The target is a mitochondrial single-stranded DNA-binding protein from rosids. Its site consists mostly of strands and neighbouring loops, where aromatic and aliphatic side chains lie among charged ones.

Target sequence: MAILVGKAGQTPLQKRLRSGRMVTLFSVGTGGIRNNRRPLDNEDPKEYANRSAVQWHRVTVYPENLGNIVMKHVSPGLSSVLYLEGNLETKIFTDPVTGLVRRIREVAIRRNGTFMIFFFHC

Starting nanobody: QVQLQESGGGLVQAGGSLRLSCAASGTNFDLSDLGWYRQAPGKEREFVATIYHDGDTDYADSVKGRFTISRDNAKNTVYLQMNSLKPEDTAVYYCAVSSMLRPDKYYWGQGTQVTVSS

Co-folded model of the target and the binder:
């Protein structure tokens, strides 16, 4: 079980799986809590800035009713914090153009997972 | 709409270097994975290099150690530094982008010709 607290990155989208099941996809940005990171000794400052910026996580919501709530309420640019609990999973993805195999990390929110939105106006 | 503009191609002698650039618009660059692909006449398009939104990279075996992919998120631009060029690197080089949420959906540039003479 993984817990993420962060902000929305882009508008959520829905995707139909091969099984016919509809899932909801979105991104959660973390990294505003990473206050003790230092550049590596030989690291280019530009590379450090890119690496130390917001870390984006792919989130997949499998329950359709919860995914619909995400579609309605999650938006980039809202003053909100997302809290979620899900399984840290790795999917094997075969690129349809190149045939190359990729390992895609995601947080999978399933029936035993949790998603909450906290709105702040500061 | 996603738009990709490649530049930096040309004619170079074997052992030389070129730097390709690809400027992207119409997508959230910070949340995008970007790559370079190439197609020689009579061959299928092949993977060259990818740089992911988190900065990790992958390279085709044929270019490892010679090519370096990098990105500048402030300029919405991905680069391919090609060193120690060989005639076998002659191809049209394409920039491609996908969202981290839909890695199966690619948007392609028009391509830039790279020709390596012996």

Residues are numbered sequentially along each chain, not by an antibody scheme, and all replacements are in the binder. Structures and outcomes alike are computed, so experiments might tell a different story.

## Variant 1: Tyr52Lys, Met100Ala

The binder's Tyr52, in CDR2, rests against target Arg102, while its Met100, in CDR3, lies across target Ser27, Trp56, His57 and Arg58. What happens when one becomes positive and the other shrinks?

Result: The modelled interaction gets much weaker, and no reliable pose emerges. Alanine probably gives up methionine's broad packing, and lysine may repel the arginine.

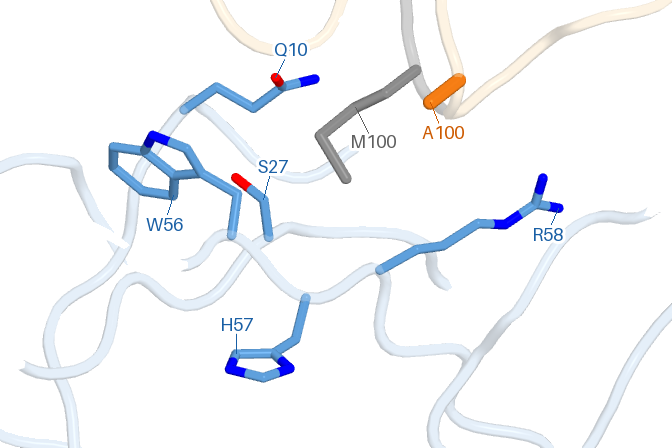
Met100Ala, with the old side chain gray and the new one orange, beside target Ser27, Trp56, His57 and Arg58 in blue. Each close-up shows one of several predicted models, with close polar atoms joined by dashes; the text counts only contacts that most of the models share.

## Variant 2: Tyr52Gln, Tyr106Asn

The binder's Tyr106, in CDR3, hydrogen-bonds to target Asp95 and touches target Val97. Can amides stand in for this ring and for the Tyr52 ring on target Arg102?

Result: The pair is predicted to impair binding severely. The binder's placement becomes uncertain, perhaps through lost ring packing, but neither replacement can be blamed individually.

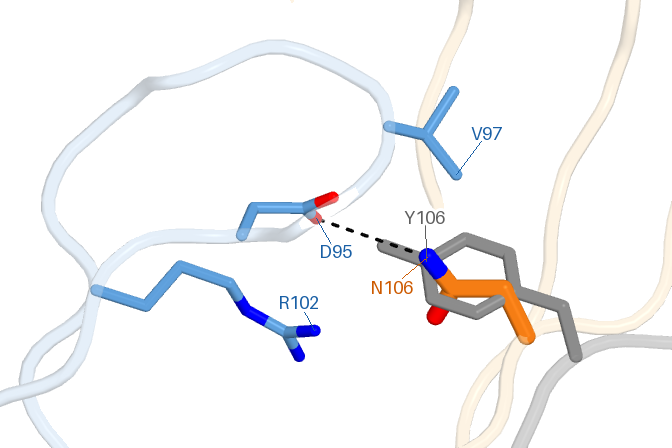
Tyr106Asn with target Asp95, Val97 and Arg102.

## Variant 3: Met100Asp, Pro103Glu

In CDR3, Met100 covers the target strand around Trp56, and Pro103 meets target Phe93 and Ile104. With target arginines nearby, how do two acids fare?

Result: Affinity is expected to fall sharply, with no dependable pose. Burying charge where methionine packed is a plausible cost.

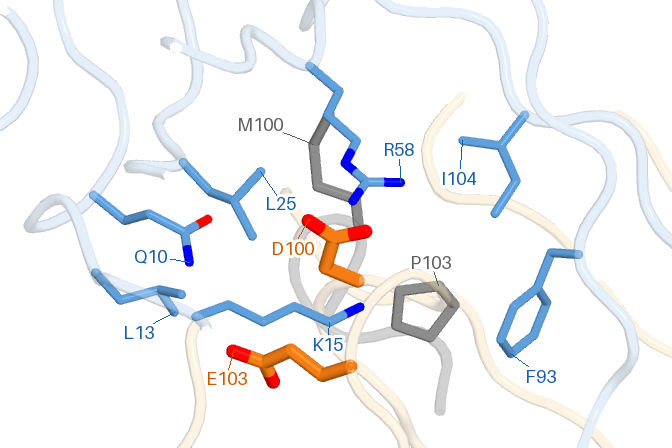
Met100Asp and Pro103Glu, laid onto the earlier design's pose, near target Arg58, Phe93 and Ile104.

## Variant 4: Leu31Met, Ser99Val

Leu31, in CDR1, nestles against target Gly9, Gln10 and Trp56, and Ser99, in CDR3, hydrogen-bonds to that glutamine. What comes of a flexible methionine and a nonpolar valine?

Result: The modelled interaction weakens. The pose is unresolved, but valine has no hydroxyl for hydrogen bonding, which may contribute.

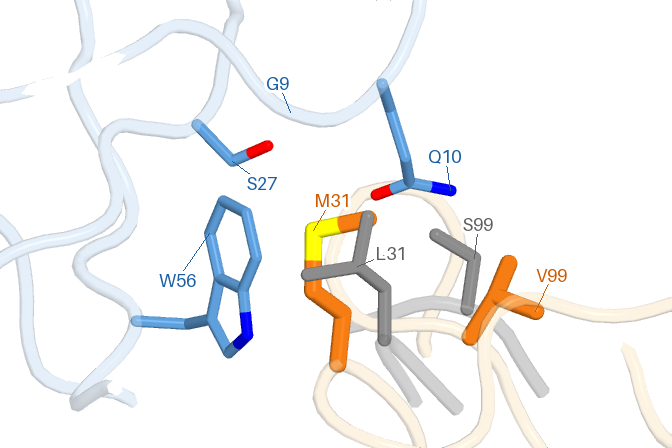
Leu31Met and Ser99Val near target Gly9, Gln10 and Trp56.

## Variant 5: Asp30Glu, Pro103Val

Asp30, in CDR1, only grazes target Trp56, while the binder's Pro103 sits on target Phe93 and Ile104. What do a longer acid and a branched side chain do?

Result: They are predicted to improve binding, and both enter the running best. Glu30 packs against target Trp56 and hydrogen-bonds to it, presumably through its extra reach. Val103 keeps proline's partners and adds target Arg102. The binder's backbone at 100 and 101 also gains hydrogen bonds to target Arg58. Either replacement could be responsible.

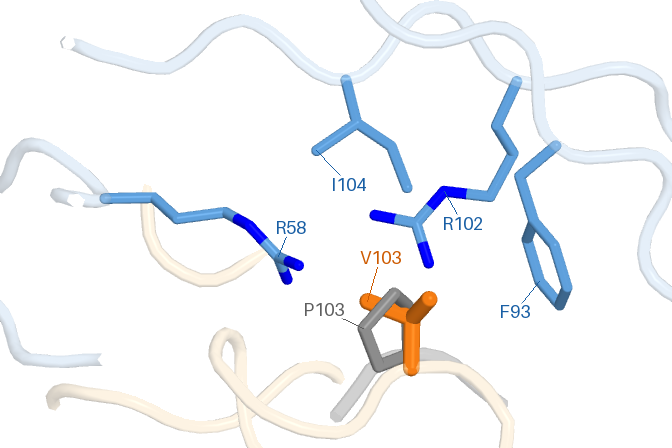
Pro103Val among target Arg58, Phe93, Arg102 and Ile104.

## Variant 6: Leu31Phe, Tyr52Met

The binder's Leu31 touches target Gly9, Gln10 and Trp56, and its Tyr52 touches target Arg102. What if the first gains a ring and the second loses one?

Result: This is expected to reduce affinity. Phe31 finds no new partners, Met52 hardly reaches the arginine, and the binder's Asn28 loses its hydrogen bond to the backbone of target Gly9. Those losses may explain the decline.

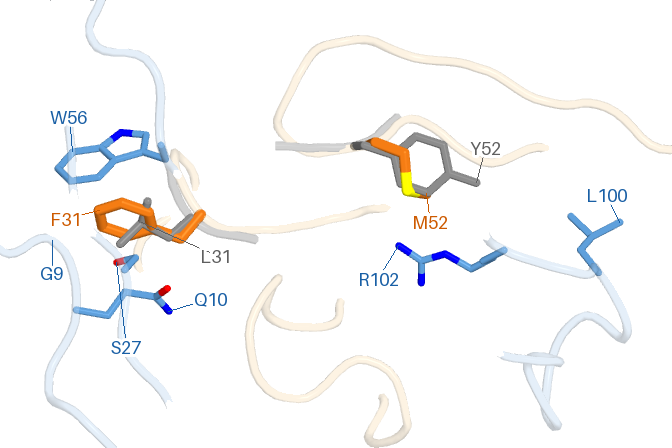
Leu31Phe and Tyr52Met with target Gly9, Gln10, Trp56 and Arg102.

## Variant 7: Leu101Phe, Tyr106Asn

In CDR3, Leu101 fits among target Gln10, Leu13, Leu25 and Phe26, while Tyr106 engages target Asp95 and Val97. How does enlarging one and shortening the other play out?

Result: Predicted binding is greatly impaired, leaving no trustworthy pose. Phenylalanine may crowd leucine's niche, and asparagine may fall short of the target loop.

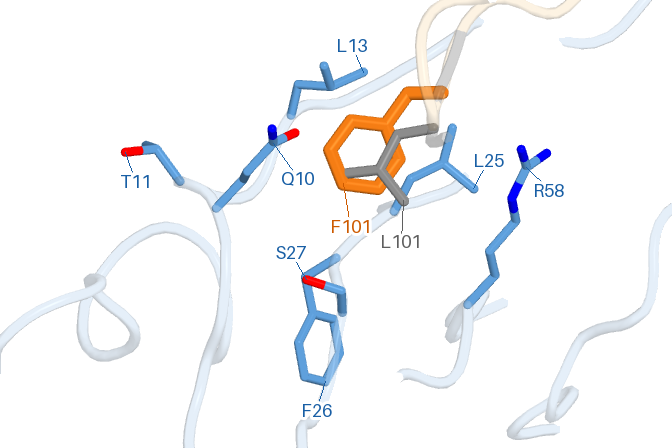
Leu101Phe among target Gln10, Leu13, Leu25 and Phe26.

## Variant 8: Tyr52Phe, Val103Phe

The binder's Tyr52 and Val103 both touch target Arg102, and the valine also meets target Phe93 and Ile104. Does phenylalanine suit these positions?

Result: The modelled interaction becomes far weaker. Both rings keep the earlier partners, and Phe103 even adds target Arg58, so local contacts do not explain it. Its bulk may displace the binder, whose framework Tyr37 and Phe47 lose target Val97 and Thr98 respectively, and whose Asn28 loses its hydrogen bond.

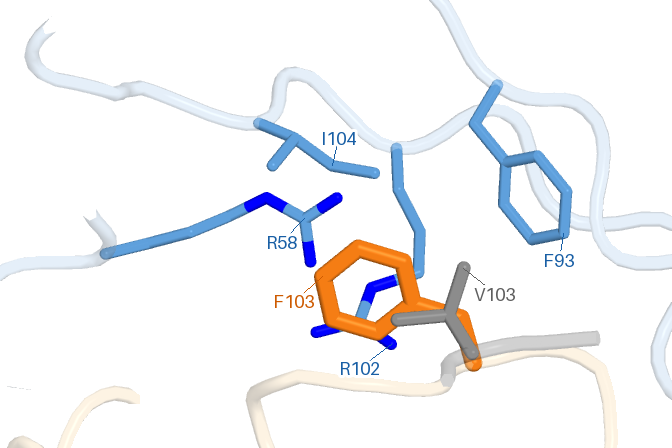
Val103Phe among target Arg58, Phe93, Arg102 and Ile104.

## Variant 9: Tyr52Arg, Leu101Met

The binder's Tyr52 leans on target Arg102, and its Leu101 occupies the patch around target Leu25. Can two long, flexible side chains take over?

Result: A large drop in affinity is expected, and the binder has no clear placement. The two arginines may repel, and methionine may fit less snugly than branched leucine.

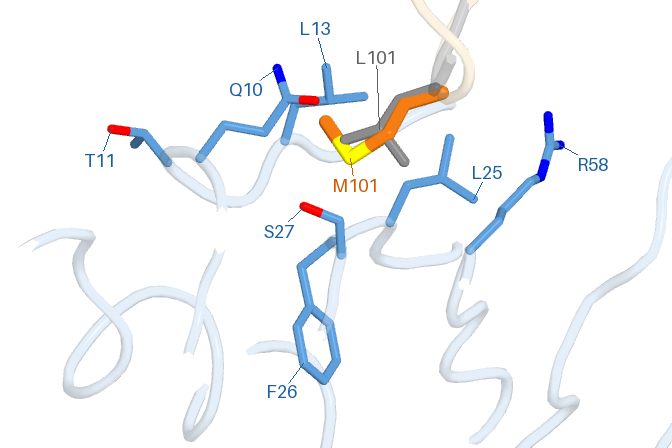
Leu101Met beside target Gln10, Leu13, Leu25 and Phe26.

## Variant 10: Tyr52Arg, Met100Gln

Arginine again replaces the tyrosine on target Arg102. What if the binder's Met100, spanning target Ser27 and Trp56 through Arg58, also becomes a similarly sized amide?

Result: The combination is predicted to impair binding heavily, again without a reliable pose. Besides possible charge repulsion, this suggests that position 100 needs nonpolar character as well as length.

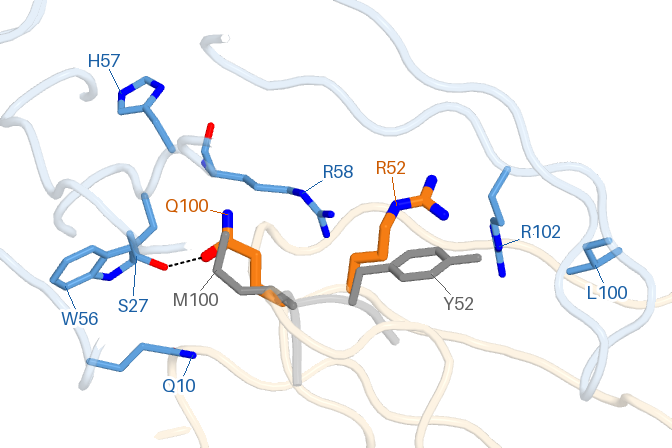
Met100Gln and Tyr52Arg with target Ser27, Trp56, Arg58 and Arg102.

## Variant 11: Leu31Tyr, Asp33Asn, Asp58Arg, Tyr106Leu

In CDR1, Leu31 meets target Gly9, Gln10 and Trp56, and Asp33 forms a salt bridge with target Arg102. Asp58, in CDR2, touches target Leu100, and the binder's Tyr106 holds target Asp95 and Val97. Where does changing all four lead?

Result: The modelled interaction gets weaker. Tyr31 keeps leucine's partners, and the binder's new Arg58 adds a hydrogen bond to the backbone of target Val101. However, Asn33 forfeits the salt bridge, Leu106 retains only target Val97, and binder Asn28 loses its bond, which probably outweighs the gain.

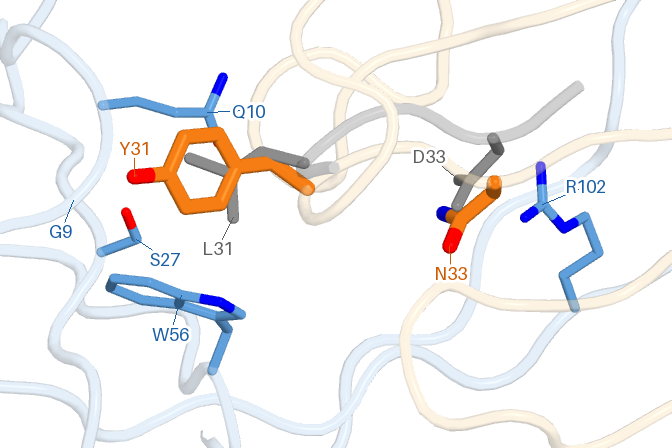
Leu31Tyr and Asp33Asn near target Gln10, Trp56 and Arg102.

## Variant 12: Tyr52Val, Tyr106Phe

The binder's Tyr52 lies against target Arg102, and its Tyr106 hydrogen-bonds to target Asp95. What happens without the first one's ring and the second one's hydroxyl?

Result: Predicted binding is about unchanged, and the running best stays. The pose shifts, leaving Val52 without a steady partner and Phe106 on target Pro96. The binder's Asp33 loses its salt bridge, but new hydrogen bonds may compensate, from binder Tyr37 to target Asp95 and from binder His53 to the backbone of target Trp56.

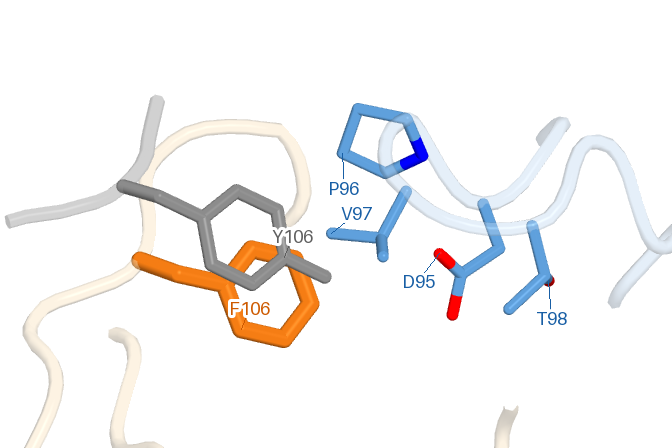
Tyr106Phe beside target Asp95, Pro96, Val97 and Thr98.

## Variant 13: Asn28Thr, Leu101Trp

Asn28, in CDR1, bonds to the backbone of target Gly9, and the binder's Leu101 sits in the patch around target Leu25. How are threonine and tryptophan received?

Result: They are expected to reduce affinity greatly, and no pose is convincing. Tryptophan is probably too bulky, though the threonine's effect cannot be separated.

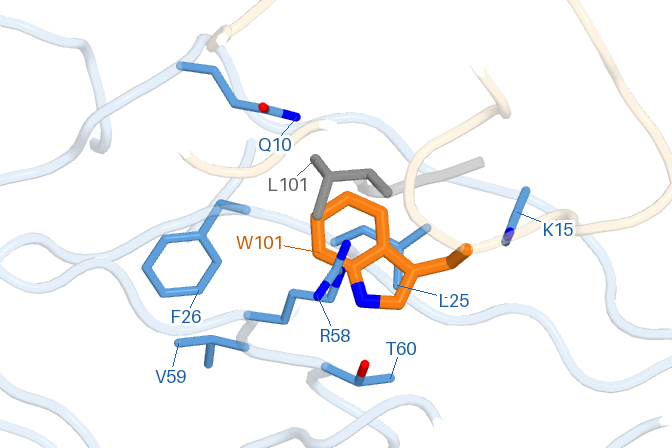
Leu101Trp near target Gln10, Leu25, Phe26 and Arg58.

## Variant 14: His53Tyr, Asp54Asn

In CDR2, His53 just brushes target Trp56, and Asp54 has no lasting target partner. What follows from a larger ring and a neutral neighbour?

Result: The modelled interaction gets stronger, and both replacements are carried forward. Tyr53 packs against target Trp56, while Asn54 remains unengaged and binder Asn28 loses its hydrogen bond. Aromatic packing is the likelier explanation, although removing a charge may also matter.

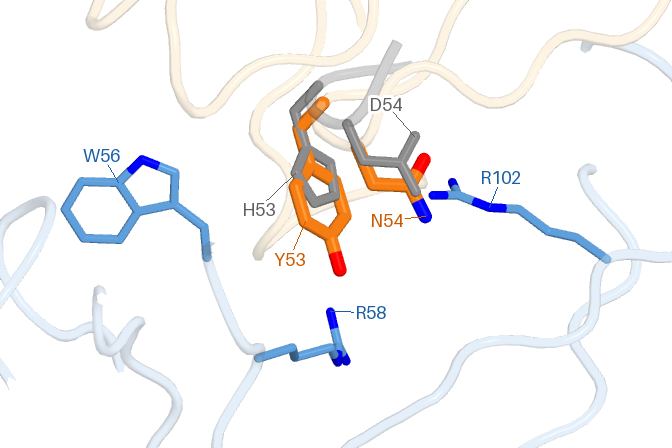
His53Tyr and Asp54Asn with target Trp56, Arg58 and Arg102.

## Variant 15: Tyr52Gln, Ser98Thr, Arg102Asn, Val103Asp

The binder's Tyr52 rests on target Arg102. In CDR3, Ser98 has no steady target contact, the binder's own Arg102 touches target Leu13, and Val103 meets target Phe93 and Ile104. What do four polar replacements bring?

Result: They are predicted to improve binding greatly, and all join the running best. Gln52 hydrogen-bonds to the backbone of target Arg103. Asn102 bonds to target Arg58, packs against target Phe93 and makes a backbone hydrogen bond with target Lys15. Thr98 stays unengaged, and Asp103 merely skims target Leu13.

Elsewhere, binder Tyr53 bonds to the backbone of target Arg58, and binder Asp56 forms a salt bridge with target Arg105, although binder Asp104 nears the like-charged target Asp95. A more negative binder with added hydrogen bonds plausibly suits this basic surface. Tyr52Gln also appears in the much weaker-modelled variant 2, so its companions seem to matter.

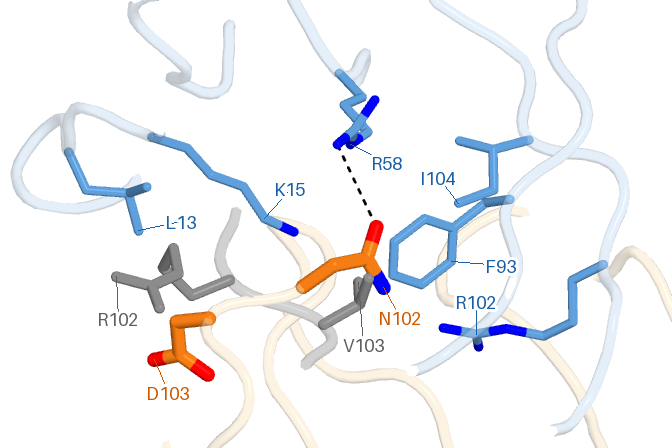
Arg102Asn and Val103Asp near target Leu13, Lys15, Arg58 and Phe93.

## Variant 16: Leu31Tyr, Leu101Gly

The binder's Leu31 contacts target Gly9, Gln10 and Trp56, and its Leu101 contacts target Gln10, Leu13, Leu25 and Phe26. What if one grows and the other loses its side chain?

Result: Expected affinity falls steeply, with no settled pose. Glycine probably leaves the hydrophobic patch uncovered and loosens CDR3.

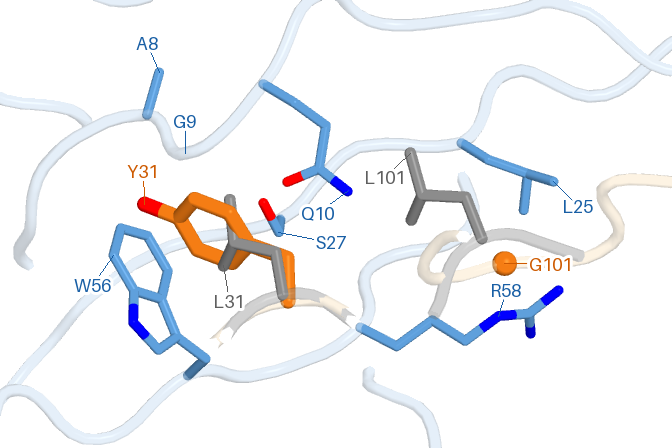
Leu101Gly and Leu31Tyr, laid onto the earlier design's pose, near target Gln10, Leu25 and Trp56.

## What the predictions favor

Variant 15 is the overall best, predicted to bind far better than the start. It carries Asp30Glu, Tyr52Gln, His53Tyr, Asp54Asn, Ser98Thr, Arg102Asn and Pro103Asp, the last by way of valine.

Final sequence: QVQLQESGGGLVQAGGSLRLSCAASGTNFELSDLGWYRQAPGKEREFVATIQYNGDTDYADSVKGRFTISRDNAKNTVYLQMNSLKPEDTAVYYCAVTSMLNDDKYYWGQGTQVTVSS

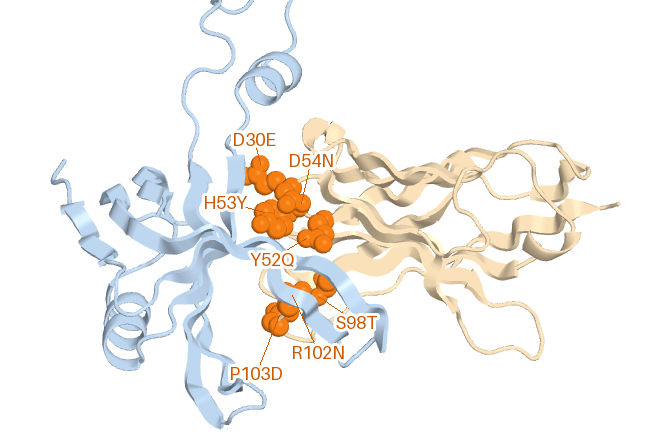
The final complex, with the target pale blue, the binder pale orange and side chains that differ from the start as orange spheres.

Because replacements always come in groups, each position's preference is an inference. The predictions favor a nonpolar CDR3 core, with methionine at 100 against target Trp56 and Arg58, and leucine at 101 on target Leu13, Leu25 and Phe26. The binder's Glu30, Leu31 and Tyr53 gather around that same tryptophan, while its Tyr106 and framework Tyr37 and Phe47 cover the target stretch from Asp95 to Leu100.

Around this core, they favor acids at binder positions 33 and 56 facing target arginines, and hydrogen-bonding amides at 52 and 102 alongside Thr98 and Asp103. They argue against changing the shape of binder Leu101, making 100 small or polar, placing a positive charge at 52 or a bulky ring at 103, and giving up the leucine at 31 or the aromatic ring at 106.